Client: The target is the ATP synthase F1 complex delta/epsilon subunit N-terminal domain-containing protein from unclassified Candidatus Margulisiibacteriota.

Target sequence: MSQKLQCKIWSLKEKLFEGEIDSITYPNIDLGPTTILKDHIATVGLIKKGKLKYQANDELQSLEVSKGIIHVEKNQVVVLLMPS

Starting minibinder: SEEEEEEIEEEVEELERKFREGGGSTTSVYLPDKSKGRGLFFSYDRKKGRALISLKSPDSPPLPPKMSLEKFIAVAKDFAREFLKLELEEEEEQ

Predicted structure:
């Protein structure tokens, strides 16, 4: 039985989301749109301007972002965003 | 204000200096929120080139892929500057 990703998305001011997700796609500064699924290897990525998309409760959520950093480890995804 | 912006830049320059001139294999800096309960944490592992920037003092270690010190410092300065500006704006509004 596969575990789902646990996701926390924060700005410098407040928590924007916390919960289980199926996937998250972020605009990687070097690679462009990059998708993280369950059991992804540990990684850190820099987020550029674009849309951050994540699938939660069978609904696709979309968030406009400017800059940020994403940390992925052991099905934990933590995103820290700068103000737009 | 111009004085507040100068103070922010001095703190940002000090953060840069700590990472460029830090001893040991890992350097960490914590910027506390004067109001309470939160802060911005930076950690860079010189030996492996691994980085962490996180709100509060997180338990996660710096992670791959490698990030050059120059890229880390640039990103860290941007985060620190914005965090310090927001702290000042919140104090003035409250």
């Amino acid at each position: 039985m596969s575990q789902k990703l646990q996701c926390k998305i924060w700005s410098l001011k407040e928590k924007l989301f916390e919960g289980e997700i199926d996937s998250i796609t972020y605009p990687n500064i070097d690679l462009g749109p990059t998708t993280i699924l369950k059991d992804h290897i540990a990684t850190v990525g820099l987020i550029k301007k674009g849309k951050l998309k994540y699938q939660a409760n069978d609904e696709l959520q979309s968030l406009e972002v400017s800059k940020g950093i994403i940390h992925v480890e052991k099905n934990q995804v933590v995103v820290l965003l700068m103000p737009s | 204000s111009e004085e507040e912006e100068e103070e922010i830049e001095e703190e940002v320059e000090e953060l840069e200096r700590k990472f460029r001139e830090g001893g040991g294999s890992t350097t960490s800096v914590y910027l506390p929120d004067k109001s309470k309960g939160r802060g911005l944490f930076f950690s860079y592992d010189r030996k492996k080139g691994r980085a962490l920037i996180s709100l509060k003092s997180p338990d996660s270690p710096p992670l791959p892929p490698k990030m050059s010190l120059e890229k880390f410092i640039a990103v860290a300065k941007d985060f620190a500057r914005e965090f310090l500006k927001l702290e000042l704006e919140e104090e003035e509004e409250q």

Consultant: Every structure and binding outcome here is a computed prediction, with no measurement behind it.

Client: The first trial is S60A, in a binder loop where Ser60 only grazes the target's Glu73. What is its impact on binding?

Consultant: Predicted binding strength is essentially unaffected. Ala60 has no steady partner, which suggests the serine hydroxyl adds little in this pose. The starting design remains the incumbent, the one that further edits build on.

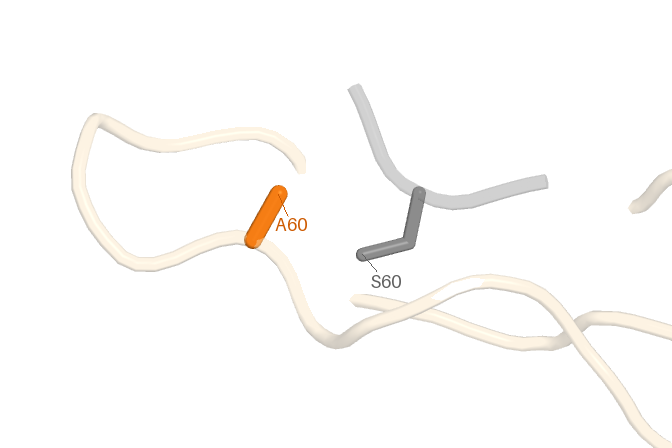
S60A in close-up, with the old side chain gray and the new one orange; target residues, blue in close-ups, are too distant to appear here. Only one of the repeated predictions is pictured each time, with dashes for its possible hydrogen bonds; a bond that most other predictions lack is treated as absent in the text.

Client: In the binder's second helix, Glu82 rests against target Pro83, and Glu90 brushes target Lys13. If the binder carried E82Q and E90D, would binding get stronger?

Consultant: No, it is predicted to weaken. The variant cannot be placed reliably on the target, so no contacts tell us whether removing one charge or shortening the other side chain is responsible.

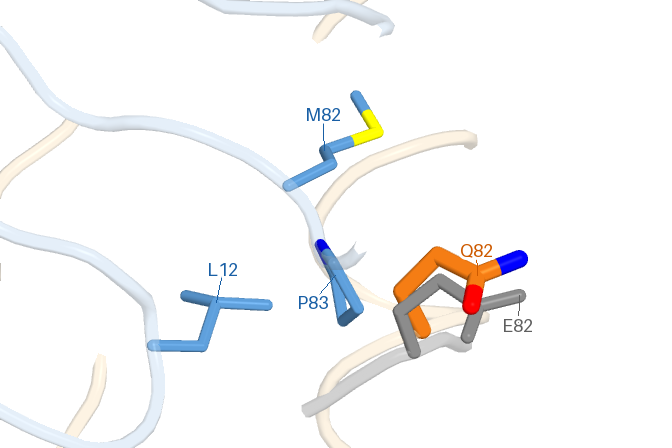
E82Q with target Leu12, Met82 and Pro83.

Client: Asp78, on that binder helix, forms a salt bridge with target Lys67 and touches target Met82. Is my colleague right that D78A binds more poorly than the incumbent?

Consultant: No, modelled binding is comparable. Ala78 keeps the Met82 contact without the salt bridge, and binder Phe83 loses target Leu12. The charge pair seems dispensable, as exposed ones often are when water competes for them. The edit is not kept.

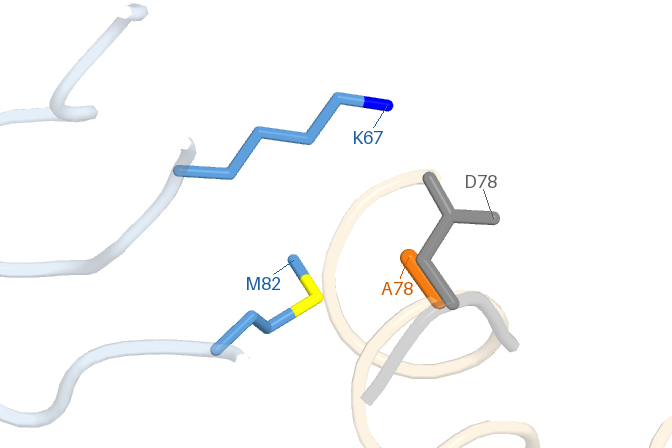
D78A with target Lys67 and Met82.

Client: Pro61 in the binder loop lightly touches target Glu73. Is P61I likely to strengthen binding?

Consultant: No, it is expected to weaken it, and no dependable pose emerges. Since proline makes so little contact here, its value may lie in restricting the loop's backbone.

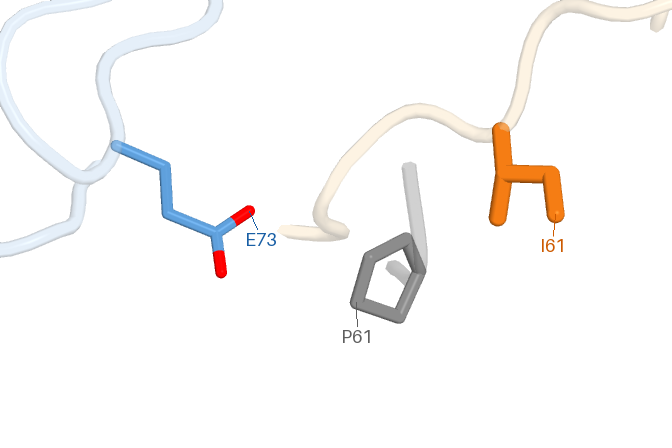
P61I with target Glu73.

Client: Next come D78T and F79L in the binder's second helix. Asp78 meets target Lys67 and Met82, while Phe79 nestles among target Leu12, Gly68, Ile69, Leu80 and Met82. Is it correct that this variant outperforms the incumbent?

Consultant: No, it underperforms in the prediction, and its placement is uncertain. Because position 78 tolerates alanine, I suspect the loss of the aromatic ring, though threonine's branching also suits helices poorly.

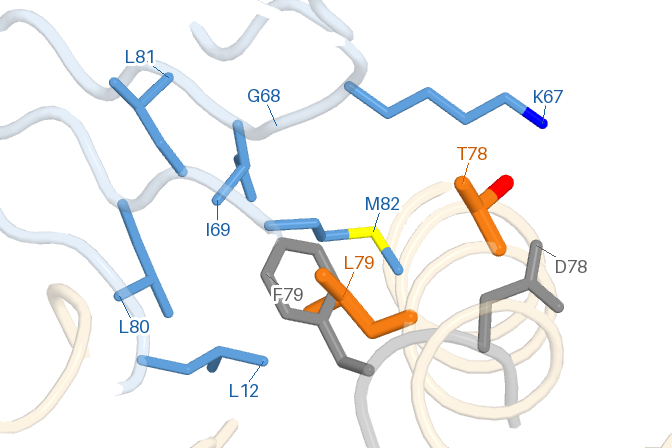
D78T and F79L with target residues including Leu12, Lys67, Ile69, Leu80 and Met82.

Client: P61M replaces the binder's loop proline beside target Glu73. Suppose I claim it binds better than the incumbent. Agree or disagree?

Consultant: Disagree; it is computed to bind worse, with no trustworthy pose. Both a branched and a flexible hydrophobic replacement fall short, which fits a role for proline in shaping the loop.

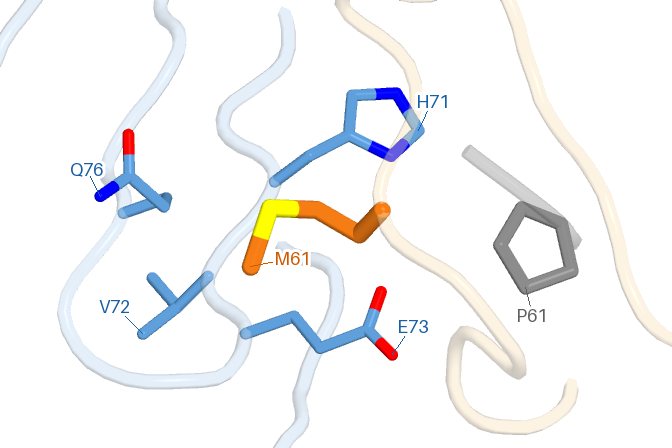
P61M with target His71, Val72, Glu73 and Gln76.

Client: Arg38, on the binder's second strand, hydrogen-bonds to the backbone of target Leu12, and binder Glu82 lies against target Pro83. What is the impact of R38M with E82K?

Consultant: Predicted binding strength decreases, and the complex is too uncertain to read. Methionine cannot donate that hydrogen bond, and lysine reverses a charge near target Lys67. Either could matter.

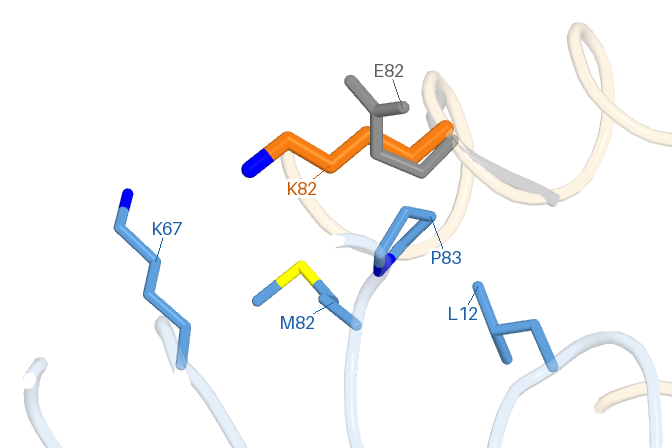
E82K with target Leu12, Lys67, Met82 and Pro83.

Client: Leu40, on the binder's second strand, skims target Leu12 and Leu80. Ile53, on its third, touches target Ile69 and has a backbone hydrogen bond to target His71. Would L40F with I53V make binding stronger?

Consultant: No, it is expected to weaken instead. With no reliable pose, I can only suggest that phenylalanine crowds its neighbours or that the shorter valine leaves a gap. We still have the starting design as the incumbent.

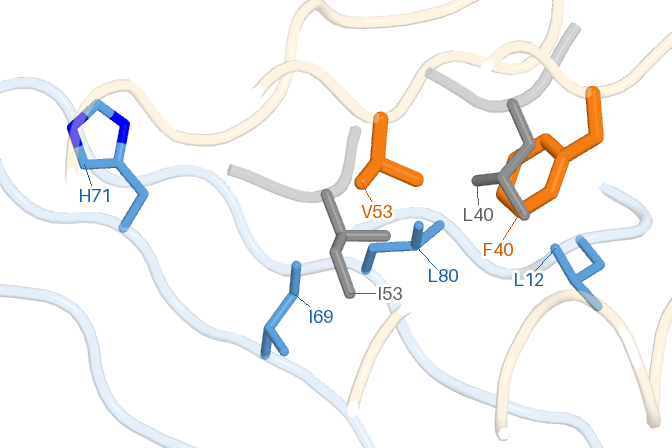
L40F and I53V with target Leu12, Ile69, His71 and Leu80.

Client: Pro64 in the binder loop sits against target Ala42 and shares a backbone hydrogen bond with target Val44. My colleague thinks P64V binds more poorly. What is your opinion?

Consultant: It is predicted to bind far more strongly, and becomes the incumbent. Val64 itself only grazes target His71, but the pose shifts. Binder Leu40, Ser60 and Pro61 gain contacts with target Leu12, Trp10 and Lys8, respectively. Binder Leu52, Ile53 and Leu55 give up theirs with target His71, Ile69 and Trp10. Removing this proline's constraint plausibly lets the loop settle against the target strand carrying Lys8 and Trp10, so the benefit would be indirect.

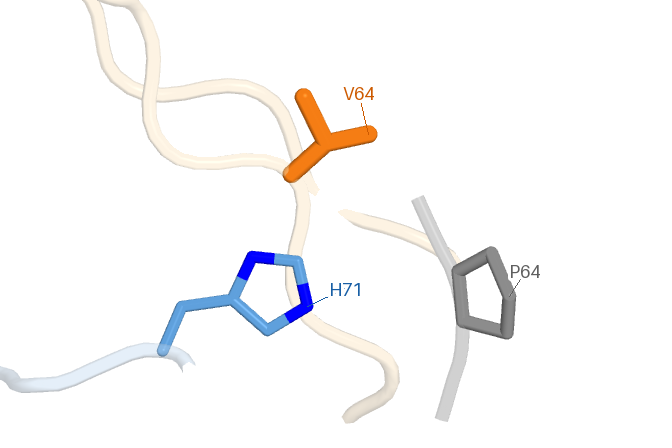
P64V with target His71.

Client: In the binder loop, Ser60 now lies on target Trp10, with Val64 just reaching target His71. Is S60W with V64T likely to strengthen binding?

Consultant: No, the prediction is weaker binding. Trp60 spreads across target Trp10, Val78 and Leu80, and Thr64 still brushes His71. However, binder Leu55, Pro61 and Leu63 lose target Leu12, Trp10 and Ile69, respectively. The bulky ring may win its contacts by displacing its neighbours, although the more polar threonine could share the blame.

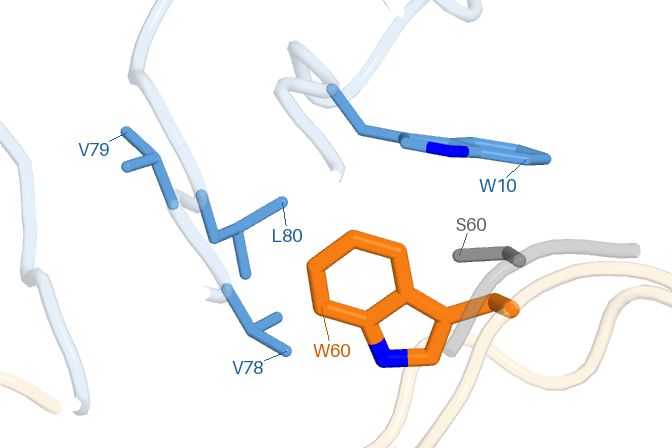
S60W with target Trp10, Val78, Val79 and Leu80.

Client: Binder Ser60 touches target Trp10, and binder Pro61 fits against target Lys8, Trp10 and Val78. Is it correct that S60A with P61A outperforms the incumbent?

Consultant: No, it is modelled to underperform. Ala60 holds on to Trp10, but Ala61 keeps only Val78. That points toward the missing proline ring, which offers both surface and stiffness, though this trial does not separate the edits.

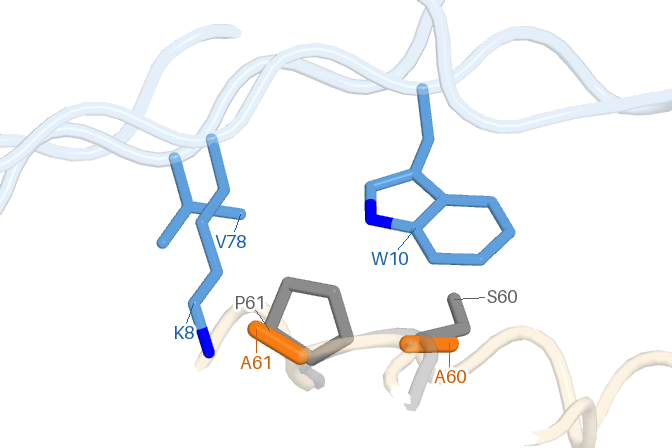
S60A and P61A with target Lys8, Trp10 and Val78.

Client: Now F79L alone, where the binder's ring contacts target Leu12, Gly68, Ile69, Leu80 and Met82. The claim is that it makes a better binder. Do you agree?

Consultant: I disagree; computed binding is far worse. Leu79 reaches only Leu80 and Met82, and binder Leu40 loses target Leu12. Being hydrophobic is apparently not enough: this patch seems to need a broad, flat ring to span it.

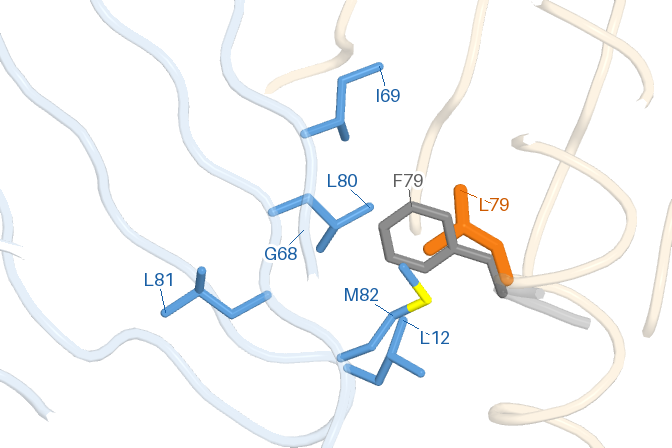
F79L with target Leu12, Gly68, Ile69, Leu80, Leu81 and Met82.

Client: What is the impact of P61K with F79L? Binder Pro61 meets target Lys8, Trp10 and Val78, and binder Phe79 covers that same hydrophobic patch.

Consultant: Predicted binding strength drops sharply, leaving no credible pose. F79L alone could account for that. Lysine might also be repelled by target Lys8, but its share is unknown.

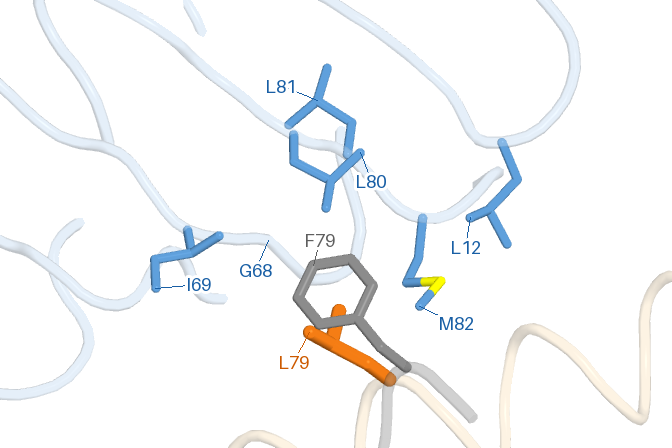
F79L amid target residues including Leu12, Ile69, Leu80 and Met82.

Client: Val64 in the binder loop has just a glancing contact with target His71. If the binder carried V64L, would binding get stronger?

Consultant: No, it is expected to stay about the same. Leu64 touches His71 just as lightly, while binder Pro65 trades target His71 for Ile69. This supports the idea that removing the proline matters more than the exact shape of its replacement. Valine stays.

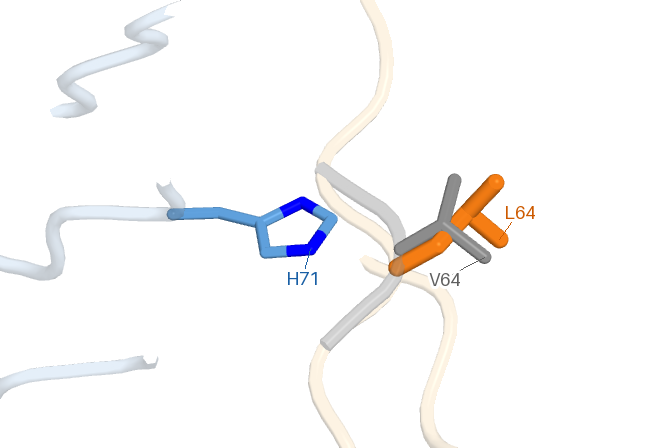
V64L with target His71.

Client: Glu16, in the binder's first helix, has no steady target contact, and Lys71, in its second, leans on target Leu46. Does E16R with K71L bind more poorly, as my colleague thinks?

Consultant: No, it is predicted to bind more strongly, and both edits join the incumbent. Arg16 has no lasting target partner either, and Leu71 only skims Leu46, so the contacts do not explain the gain.

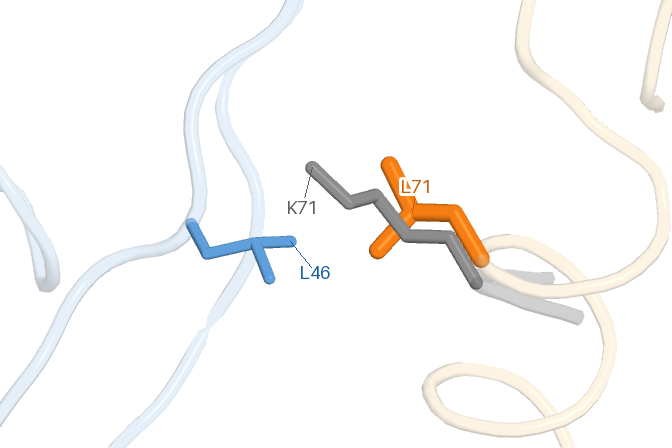
K71L with target Leu46.

Client: In the binder loop, Asp59 brushes target Trp10 and Ser60 rests on it. Is D59G with S60A likely to strengthen binding?

Consultant: Yes, predicted binding improves, and both edits are carried forward. Gly59 and Ala60 meet Trp10 much as before, while binder Leu63 loses target His71. Glycine may ease the loop's turn, or less polar residues may suit the tryptophan ring. Neither edit is tried alone in this pose, so neither gets sole credit.

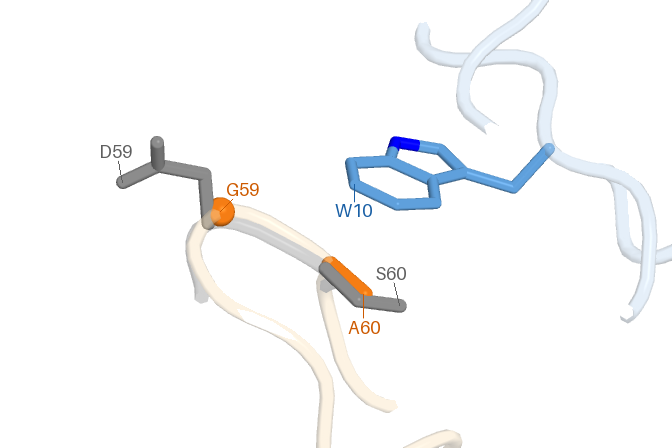
D59G and S60A with target Trp10.

Client: Which design is best overall?

Consultant: The one carrying E16R, D59G, S60A, P64V and K71L. It is predicted to bind far better than the start, with a confidently modelled interface.

Its sequence is: SEEEEEEIEEEVEELRRKFREGGGSTTSVYLPDKSKGRGLFFSYDRKKGRALISLKSPGAPPLVPKMSLELFIAVAKDFAREFLKLELEEEEEQ

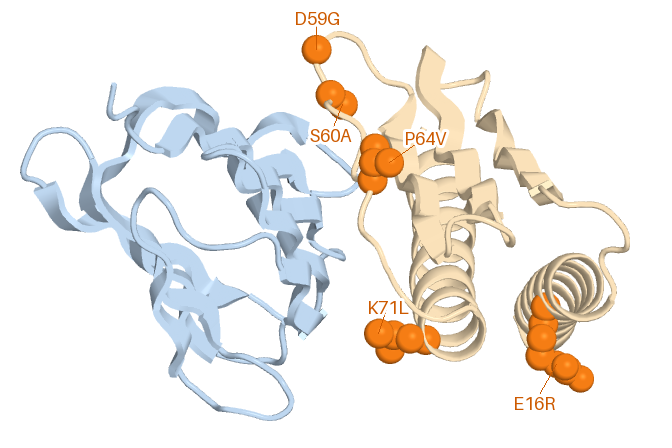
The whole final complex, with the target pale blue, the binder pale orange and side chains that differ from the start as orange spheres.

Client: What does this target want from a binder?

Consultant: The predictions favor hydrophobic cover for target Leu12, Ile69, Leu80 and Met82, centred on the binder's aromatic Phe79. Binder Leu40, Leu55, Phe83 and Leu86 also gather around target Leu12, and binder Val75 covers target Leu46. Salt bridges join binder Arg50 to target Glu73 and binder Asp78 to target Lys67, though the latter appears dispensable in the starting design.

In the binder loop, they favor small residues at 59 and 60 beside target Trp10, proline at 61, and valine or leucine in place of proline at 64. In that arrangement, binder Leu63 lies on target Ile69, Val78 and Leu80, and binder Pro65 on target Val44 and His71. Binder Arg16 and Leu71 are favored as a pair, for unclear reasons.

The predictions argue most clearly against shrinking binder Phe79 to leucine or replacing binder Pro61. More tentatively, since these edits come only in pairs, they discourage extra bulk at binder positions 40 and 60 and removing the negative charge of binder Glu82.